User: The target is a bacterial NIL domain-containing protein, and the binder is a nanobody, numbered sequentially along its chain.

Target: MKSPKEKVCERVYLTFPKDLVKEPIVCWLAKKFDIIFNIRGSTVTSEMGLVAIEIEGERGEVEKALQWLRDKGVLVEPIEKNVIE

Starting nanobody: EVQLVESGGGLVQPGGSLTLSCAASGFTFSWDPMAWYRQAPGKKRELVAYINTYGGALYMDSVKGRFTISRDNAKNSVYLQMNSLRAEDTAVYYCAKVVRRIYDGHKELDYYWGQGTLVTVSS

Here is the predicted structure of the unmutated complex.
């Protein structure tokens, strides 16, 4: 069992449905959780937003942040190592 | 080469159901998100449903609750279950492979398209 205090870095794609693209989700994420994140890339189409992001913090806090994103309707997907060189 | 072959389109009455299938080949299917798009005569092609590699899905508002996208990585196939069909769902439906090129200065989604399958909802 891994400790919730362990420092981790998670690389994920975030996919925002059209109705969420205009909401300040990233701002709320930064304010609600004790994490640091780095946006590696993003694009917005007429149908969705896609963000590649690295999220760093204590395991428990990062897991809470990722779950909060899912609860808002954001698709969260791990980035496979072979996609980012 | 990437190939996407749609099937399952046809004529159906309002309130009816159809299942669309898309058989994929020429790439590692499990690595890419997949989508269904549709295009009605005189209209722009529009996203209907999107599914990531882990099965997370999103839908356009007008089909939420009626349509379900799914994928079977063992069969290299993506599906669209369409229920409670309406006249406005009449369109050619296209399967799409989505390649996410959004890192290291890239900011594009690249799409590979099937040939389409016609769905007509008419009384």
């Amino acid at each position: 069992m891994k400790s919730p205090k362990e420092k981790v870095c998670e690389r994920v794609y975030l996919t925002f449905p059209k109705d969420l693209v205009k909401e300040p989700i990233v701002c709320w994420l930064a304010k609600k959780f004790d994490i640091i994140f780095n946006i590696r890339g993003s694009t917005v189409t007429s149908e969705m937003g896609l963000v590649a992001i690295e999220i760093e913090g204590e395991r428990g806090e990062v897991e809470k942040a990722l779950q909060w994103l899912r609860d808002k309707g954001v698709l969260v997907e791990p980035i496979e190592k072979n996609v980012i060189e | 080469e990437v190939q996407l072959v749609e099937s399952g389109g046809g004529l159906v009455q309002p309130g009816g159901s159809l299942t669309l299938s898309c058989a994929a080949s020429g790439f590692t299917f499990s690595w890419d998100p997949m989508a269904w798009y549709r295009q009605a005569p005189g209209k722009k092609r529009e996203l209907v449903a999107y599914i990531n590699t882990y099965g997370g899905a999103l839908y356009m508002d007008s089909v939420k609750g009626r349509f379900t996208i799914s994928r079977d990585n063992a069969k290299n196939s993506v599906y669209l279950q369409m229920n409670s069909l309406r006249a406005e769902d009449t369109a050619v439906y296209y399967c799409a492979k989505v390649v996410r090129r959004i890192y290291d200065g890239h900011k594009e989604l690249d799409y590979y398209w099937g040939q389409g399958t016609l769905v007509t909802v008419s009384s």

Model: Every structure and change in binding described here is a prediction, not a measurement.

User: What does W31R do in CDR1?

Model: The binder's Trp31 only grazes target Asn82. The swap is predicted to be helpful and is carried forward. Arg31 forms a salt bridge with target Glu80, while binder Tyr103 replaces binder Ile102 against target Tyr13 and hydrogen-bonds to it. A polar side chain probably suits this acidic edge better than a bulky indole.

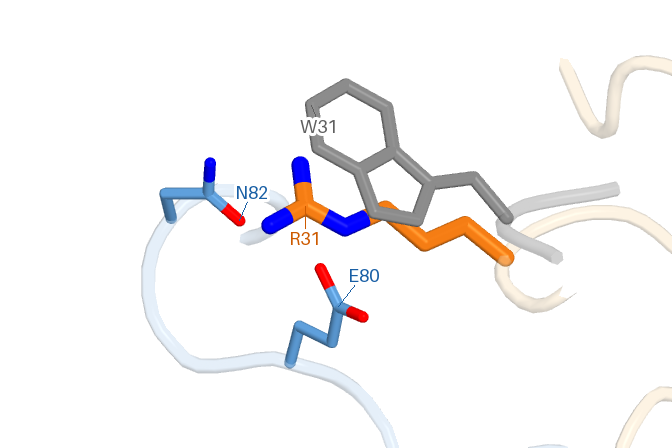
W31R beside target Glu80 and Asn82, with the old side chain gray, the new one orange and target residues blue. These views use one predicted model apiece and draw its polar contacts as dashes; the text follows the consensus of the predictions, so the two can differ.

User: With Arg31 in place, what about L58Y in CDR2?

Model: Leu58 rests against target Pro17 and Leu75. Computed binding goes down sharply, and the mutant cannot be placed reliably. This hydrophobic patch may be particular about leucine's shape.

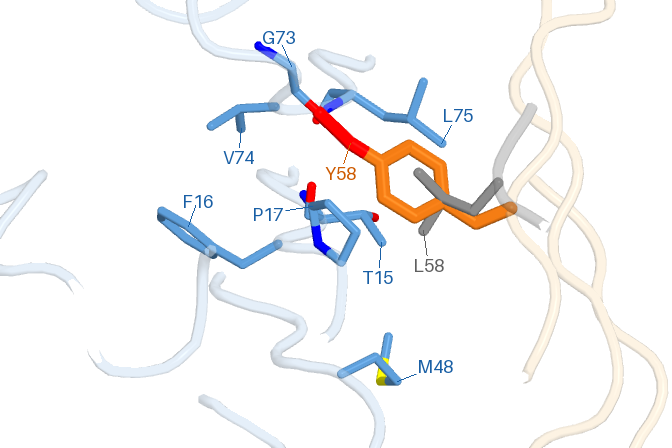
L58Y near target Pro17, Met48 and Leu75.

User: And L58W?

Model: This replaces the same leucine on target Pro17 and Leu75, and is predicted to be very damaging. No trustworthy arrangement emerges, suggesting that hydrophobic bulk alone is not enough.

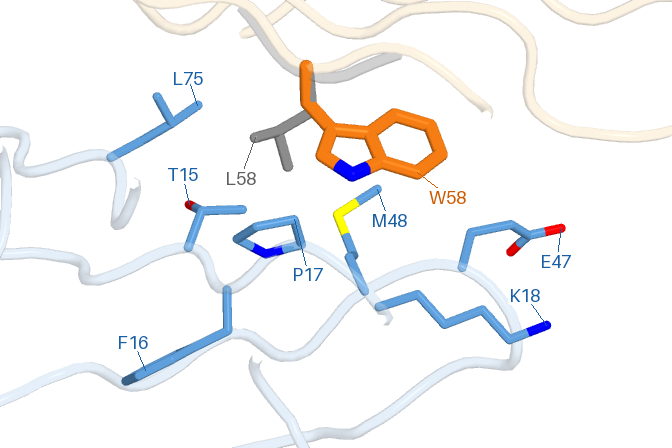
L58W laid onto the earlier design's pose, near target Pro17 and Leu75.

User: How does L109P fare in CDR3?

Model: Leu109 lies against target Thr43. The swap is computed to be unfavorable. Proline keeps that contact, but binder Tyr103 loses its hold on target Tyr13, and binder Ile102 trades target Gly41 for Tyr13. Proline's constrained backbone may reshape the loop.

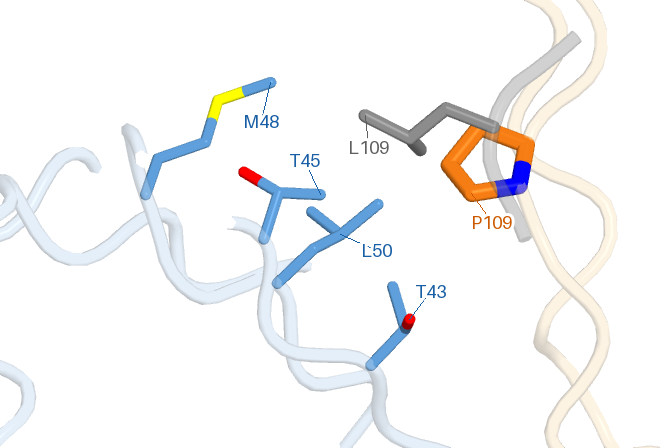
L109P beside target Thr43, Thr45 and Leu50.

User: What happens with L58G?

Model: Leu58 meets target Pro17 and Leu75, and this swap is predicted to be severely harmful. The mutant's placement is uncertain, but glycine probably leaves the patch uncovered.

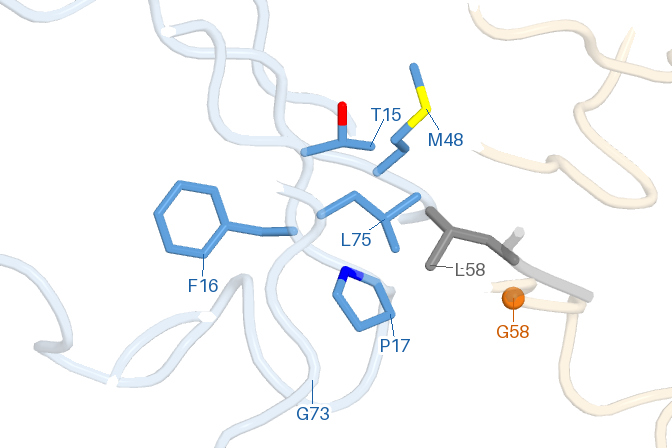
L58G near target Pro17, Met48 and Leu75.

User: What does R100G do in CDR3?

Model: Arg100 lies along target Tyr13 and Leu50 and forms a salt bridge with Glu77. Computed binding goes down. Glycine loses the bridge and most of the packing, which likely explains the drop. Binder Arg31 also loses its salt bridge, and binder Tyr103 leaves target Tyr13 to hydrogen-bond with target Arg11 and Glu54.

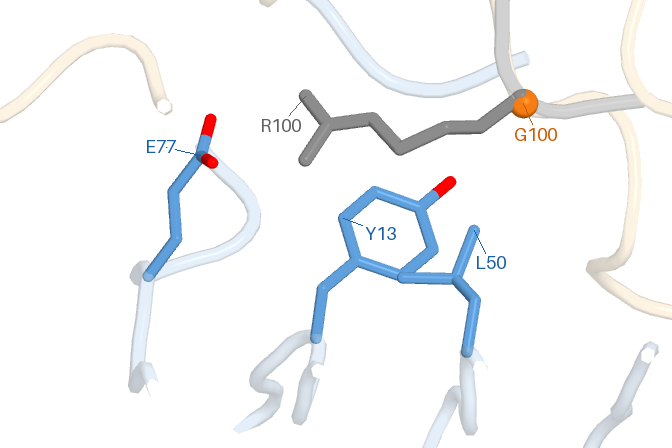
R100G with target Tyr13, Leu50 and Glu77.

User: And L58T?

Model: Threonine replaces the leucine on target Pro17 and Leu75. This is computed to be strongly unfavorable, with no dependable pose. Since larger and smaller residues both fare badly, leucine's size and nonpolar shape seem to matter.

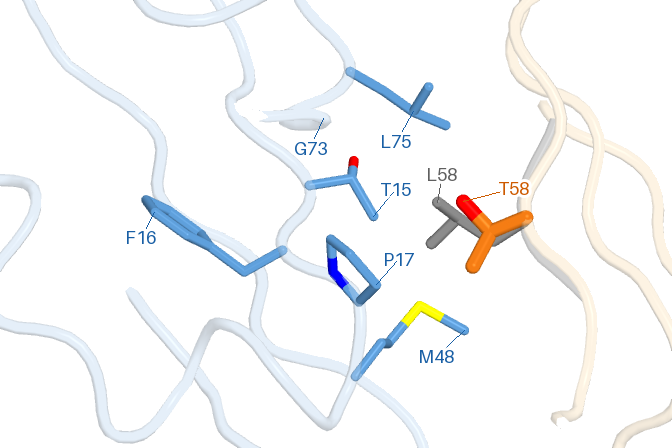
L58T laid onto the earlier design's pose, near target Pro17 and Leu75.

User: What about K107I in CDR3?

Model: Lys107 makes a backbone hydrogen bond with target Thr43. Computed binding goes up, making W31R/K107I the best design so far. Ile107 nestles among target Tyr13, Gly41, Ser42, Thr43, Leu50, Val51 and Ala52, and pairs its backbone with Ser42. Binder Ile102 cedes part of that surface and meets target Tyr13. This largely nonpolar face of the strands probably prefers a hydrocarbon side chain to a charged one.

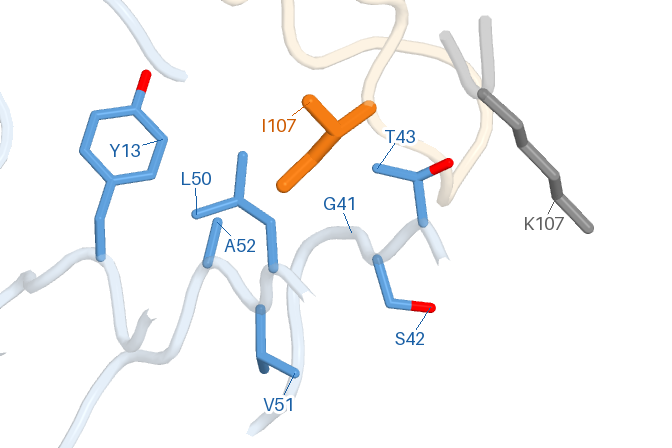
K107I with the old binder laid onto the new pose, among target Tyr13, Ser42, Thr43 and Leu50.

User: On that background, how does I102D do?

Model: Ile102 now touches target Tyr13 and Ala52. The swap is predicted to be harmful. Aspartate only skims them and target Arg40, and some contacts elsewhere loosen, although binder Gly105 gains a backbone hydrogen bond with Arg40. A carboxylate is probably a poor substitute for nonpolar packing here.

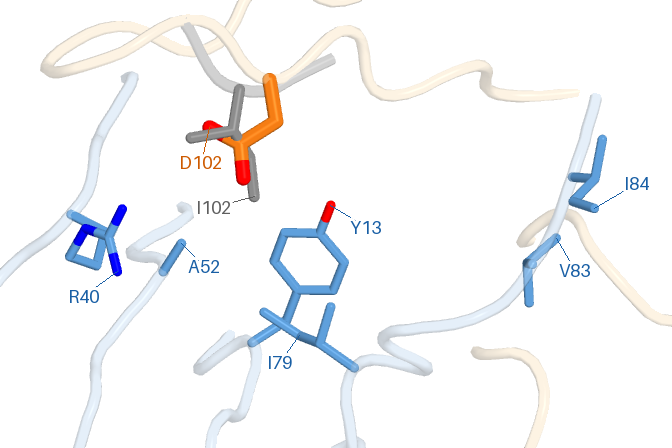
I102D near target Tyr13, Arg40 and Ala52.

User: And Y50V in CDR2?

Model: Tyr50 leans on target Met48. The mutant is computed to be unfavorable. Valine hardly reaches the methionine and is probably too short; a new contact between binder Leu58 and target Thr15 does not compensate.

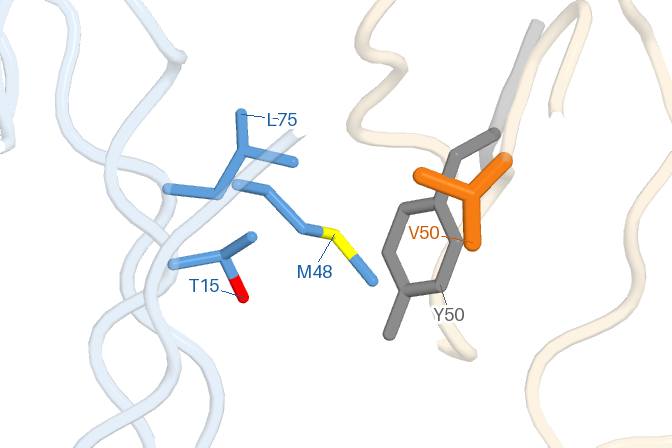
Y50V with target Thr15, Met48 and Leu75.

User: What does I107L do?

Model: Ile107 covers the target patch around Tyr13, Ser42 and Leu50. Leucine is predicted to be tolerated, with no gain, so isoleucine stays. Most packing survives, though the target Val51 contact and Ser42 backbone bond go. Nonpolar coverage seems to be what counts.

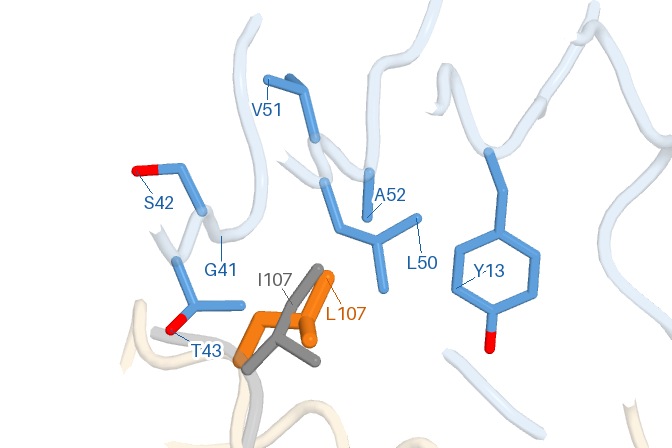
I107L among target Tyr13, Ser42, Leu50 and Val51.

User: What about A57S in CDR2?

Model: Ala57 just brushes target Leu75. Computed binding is about unchanged, and alanine stays. Serine is equally peripheral, which probably explains the indifference.

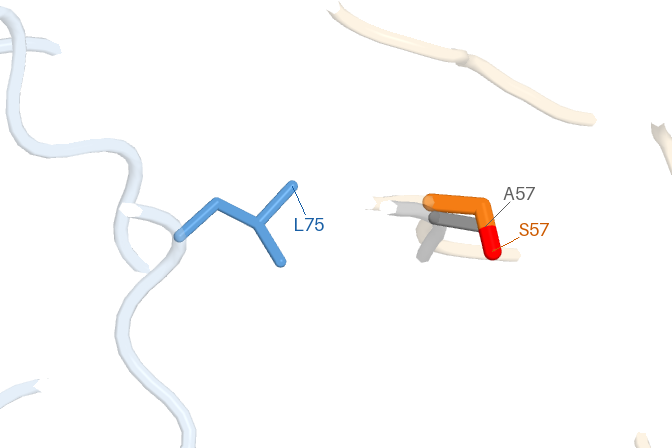
A57S beside target Leu75.

User: And R31H?

Model: Arg31 rests on target Glu80 and pairs with its charge. The swap is predicted to be harmless but is not kept. Histidine scarcely contacts Glu80, so the earlier gain may owe more to replacing tryptophan than to the salt bridge. Binder Ile102 also picks up target Ile84, which might compensate.

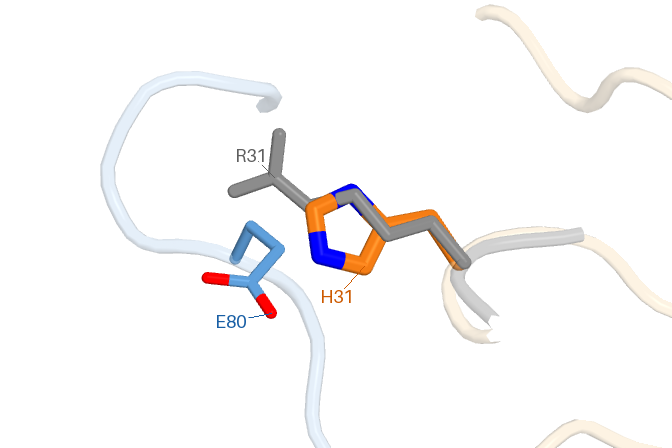
R31H beside target Glu80.

User: How does I102L fare?

Model: Ile102 sits against target Tyr13 and Ala52. Computed binding holds about level, and isoleucine remains. Leucine keeps Ala52, exchanges Tyr13 for target Ile84 and makes a backbone hydrogen bond with target Glu85. Nonpolar character appears more important here than exact shape.

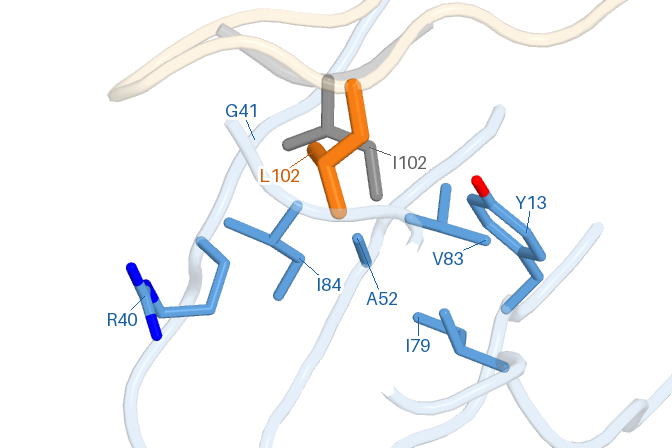
I102L near target Tyr13, Ala52 and Ile84.

User: What happens with R100S?

Model: Arg100 contacts target Tyr13 and Leu50 and bridges to Glu77. The swap is predicted to be damaging. Serine touches and hydrogen-bonds to Tyr13 but misses the other two, and binder Ile107 loses target Ala52. As with glycine, losing arginine's reach and charge is the likely cause.

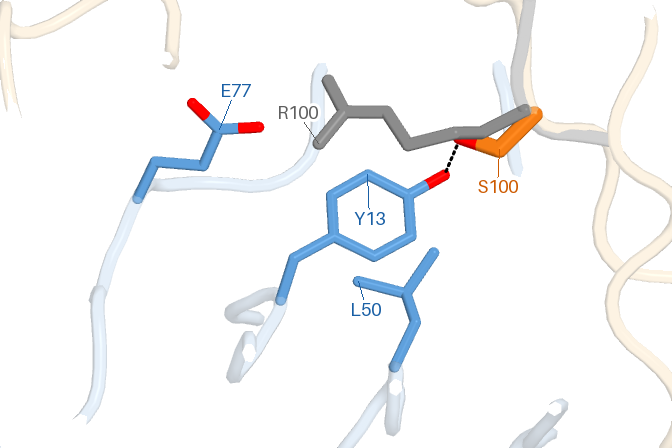
R100S with target Tyr13, Leu50 and Glu77.

User: And Y54V in CDR2?

Model: Tyr54 lies against target Glu77 and Pro78. The swap is predicted to be advantageous and joins the best design so far. Valine keeps only Glu77 and adds nothing, so the contacts do not explain the gain.

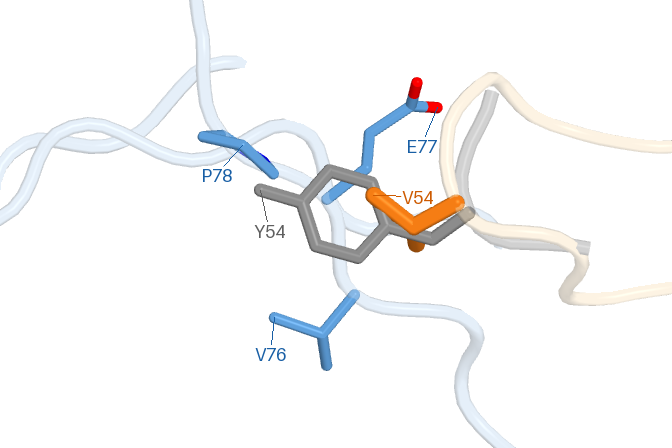
Y54V beside target Val76, Glu77 and Pro78.

User: What about G105Q in CDR3?

Model: Gly105 lightly touches target Arg40, Gly41 and Ser42. Glutamine is predicted to be tolerated without benefit, so glycine stays. The new residue merely skims those three and target Ile39, apparently finding nothing to grip.

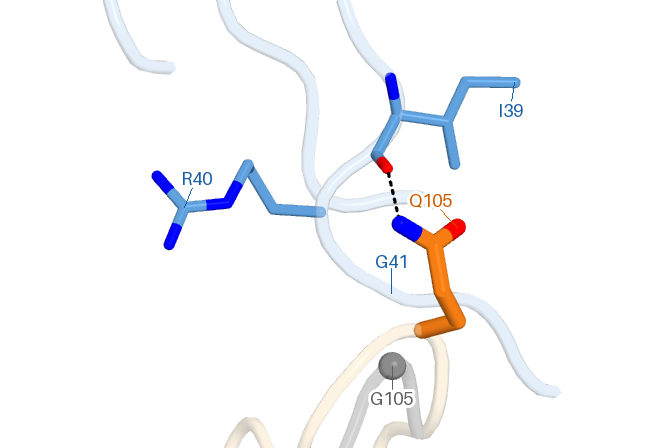
G105Q near target Ile39, Arg40 and Gly41.

User: Which design is best overall?

Model: It is W31R/Y54V/K107I, with computed binding far above the start and a confidently predicted interface.

Sequence: EVQLVESGGGLVQPGGSLTLSCAASGFTFSRDPMAWYRQAPGKKRELVAYINTVGGALYMDSVKGRFTISRDNAKNSVYLQMNSLRAEDTAVYYCAKVVRRIYDGHIELDYYWGQGTLVTVSS

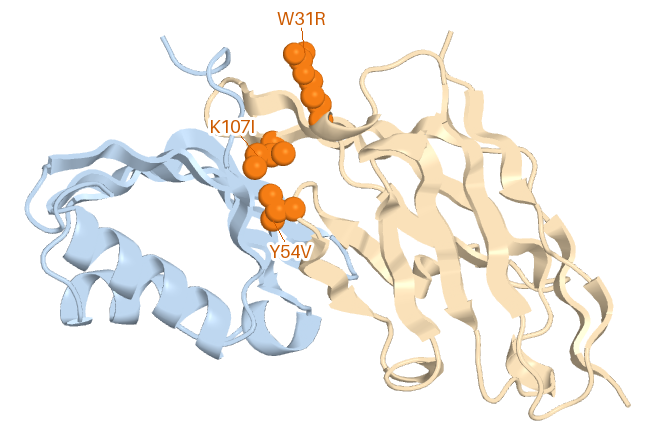
The final complex, target pale blue and binder pale orange, with the W31R/Y54V/K107I side chains as orange spheres.

User: What does this target want from a binder?

Model: The predictions favor isoleucine or leucine at binder positions 107 and 102, covering the target face around Tyr13, Leu50 and Ala52. They also favor binder Leu58 and Tyr50 at the target's Met48 and Leu75 patch, and binder Arg100 reaching target Glu77, which binder Asn52, Thr53 and Val54 also contact. Near target Glu80, arginine or histidine serves at binder position 31.

In the binder, the predictions most strongly disfavor aromatic or small residues at 58. They also count against short side chains at 50 or 100, aspartate at 102, lysine at 107 and proline at 109.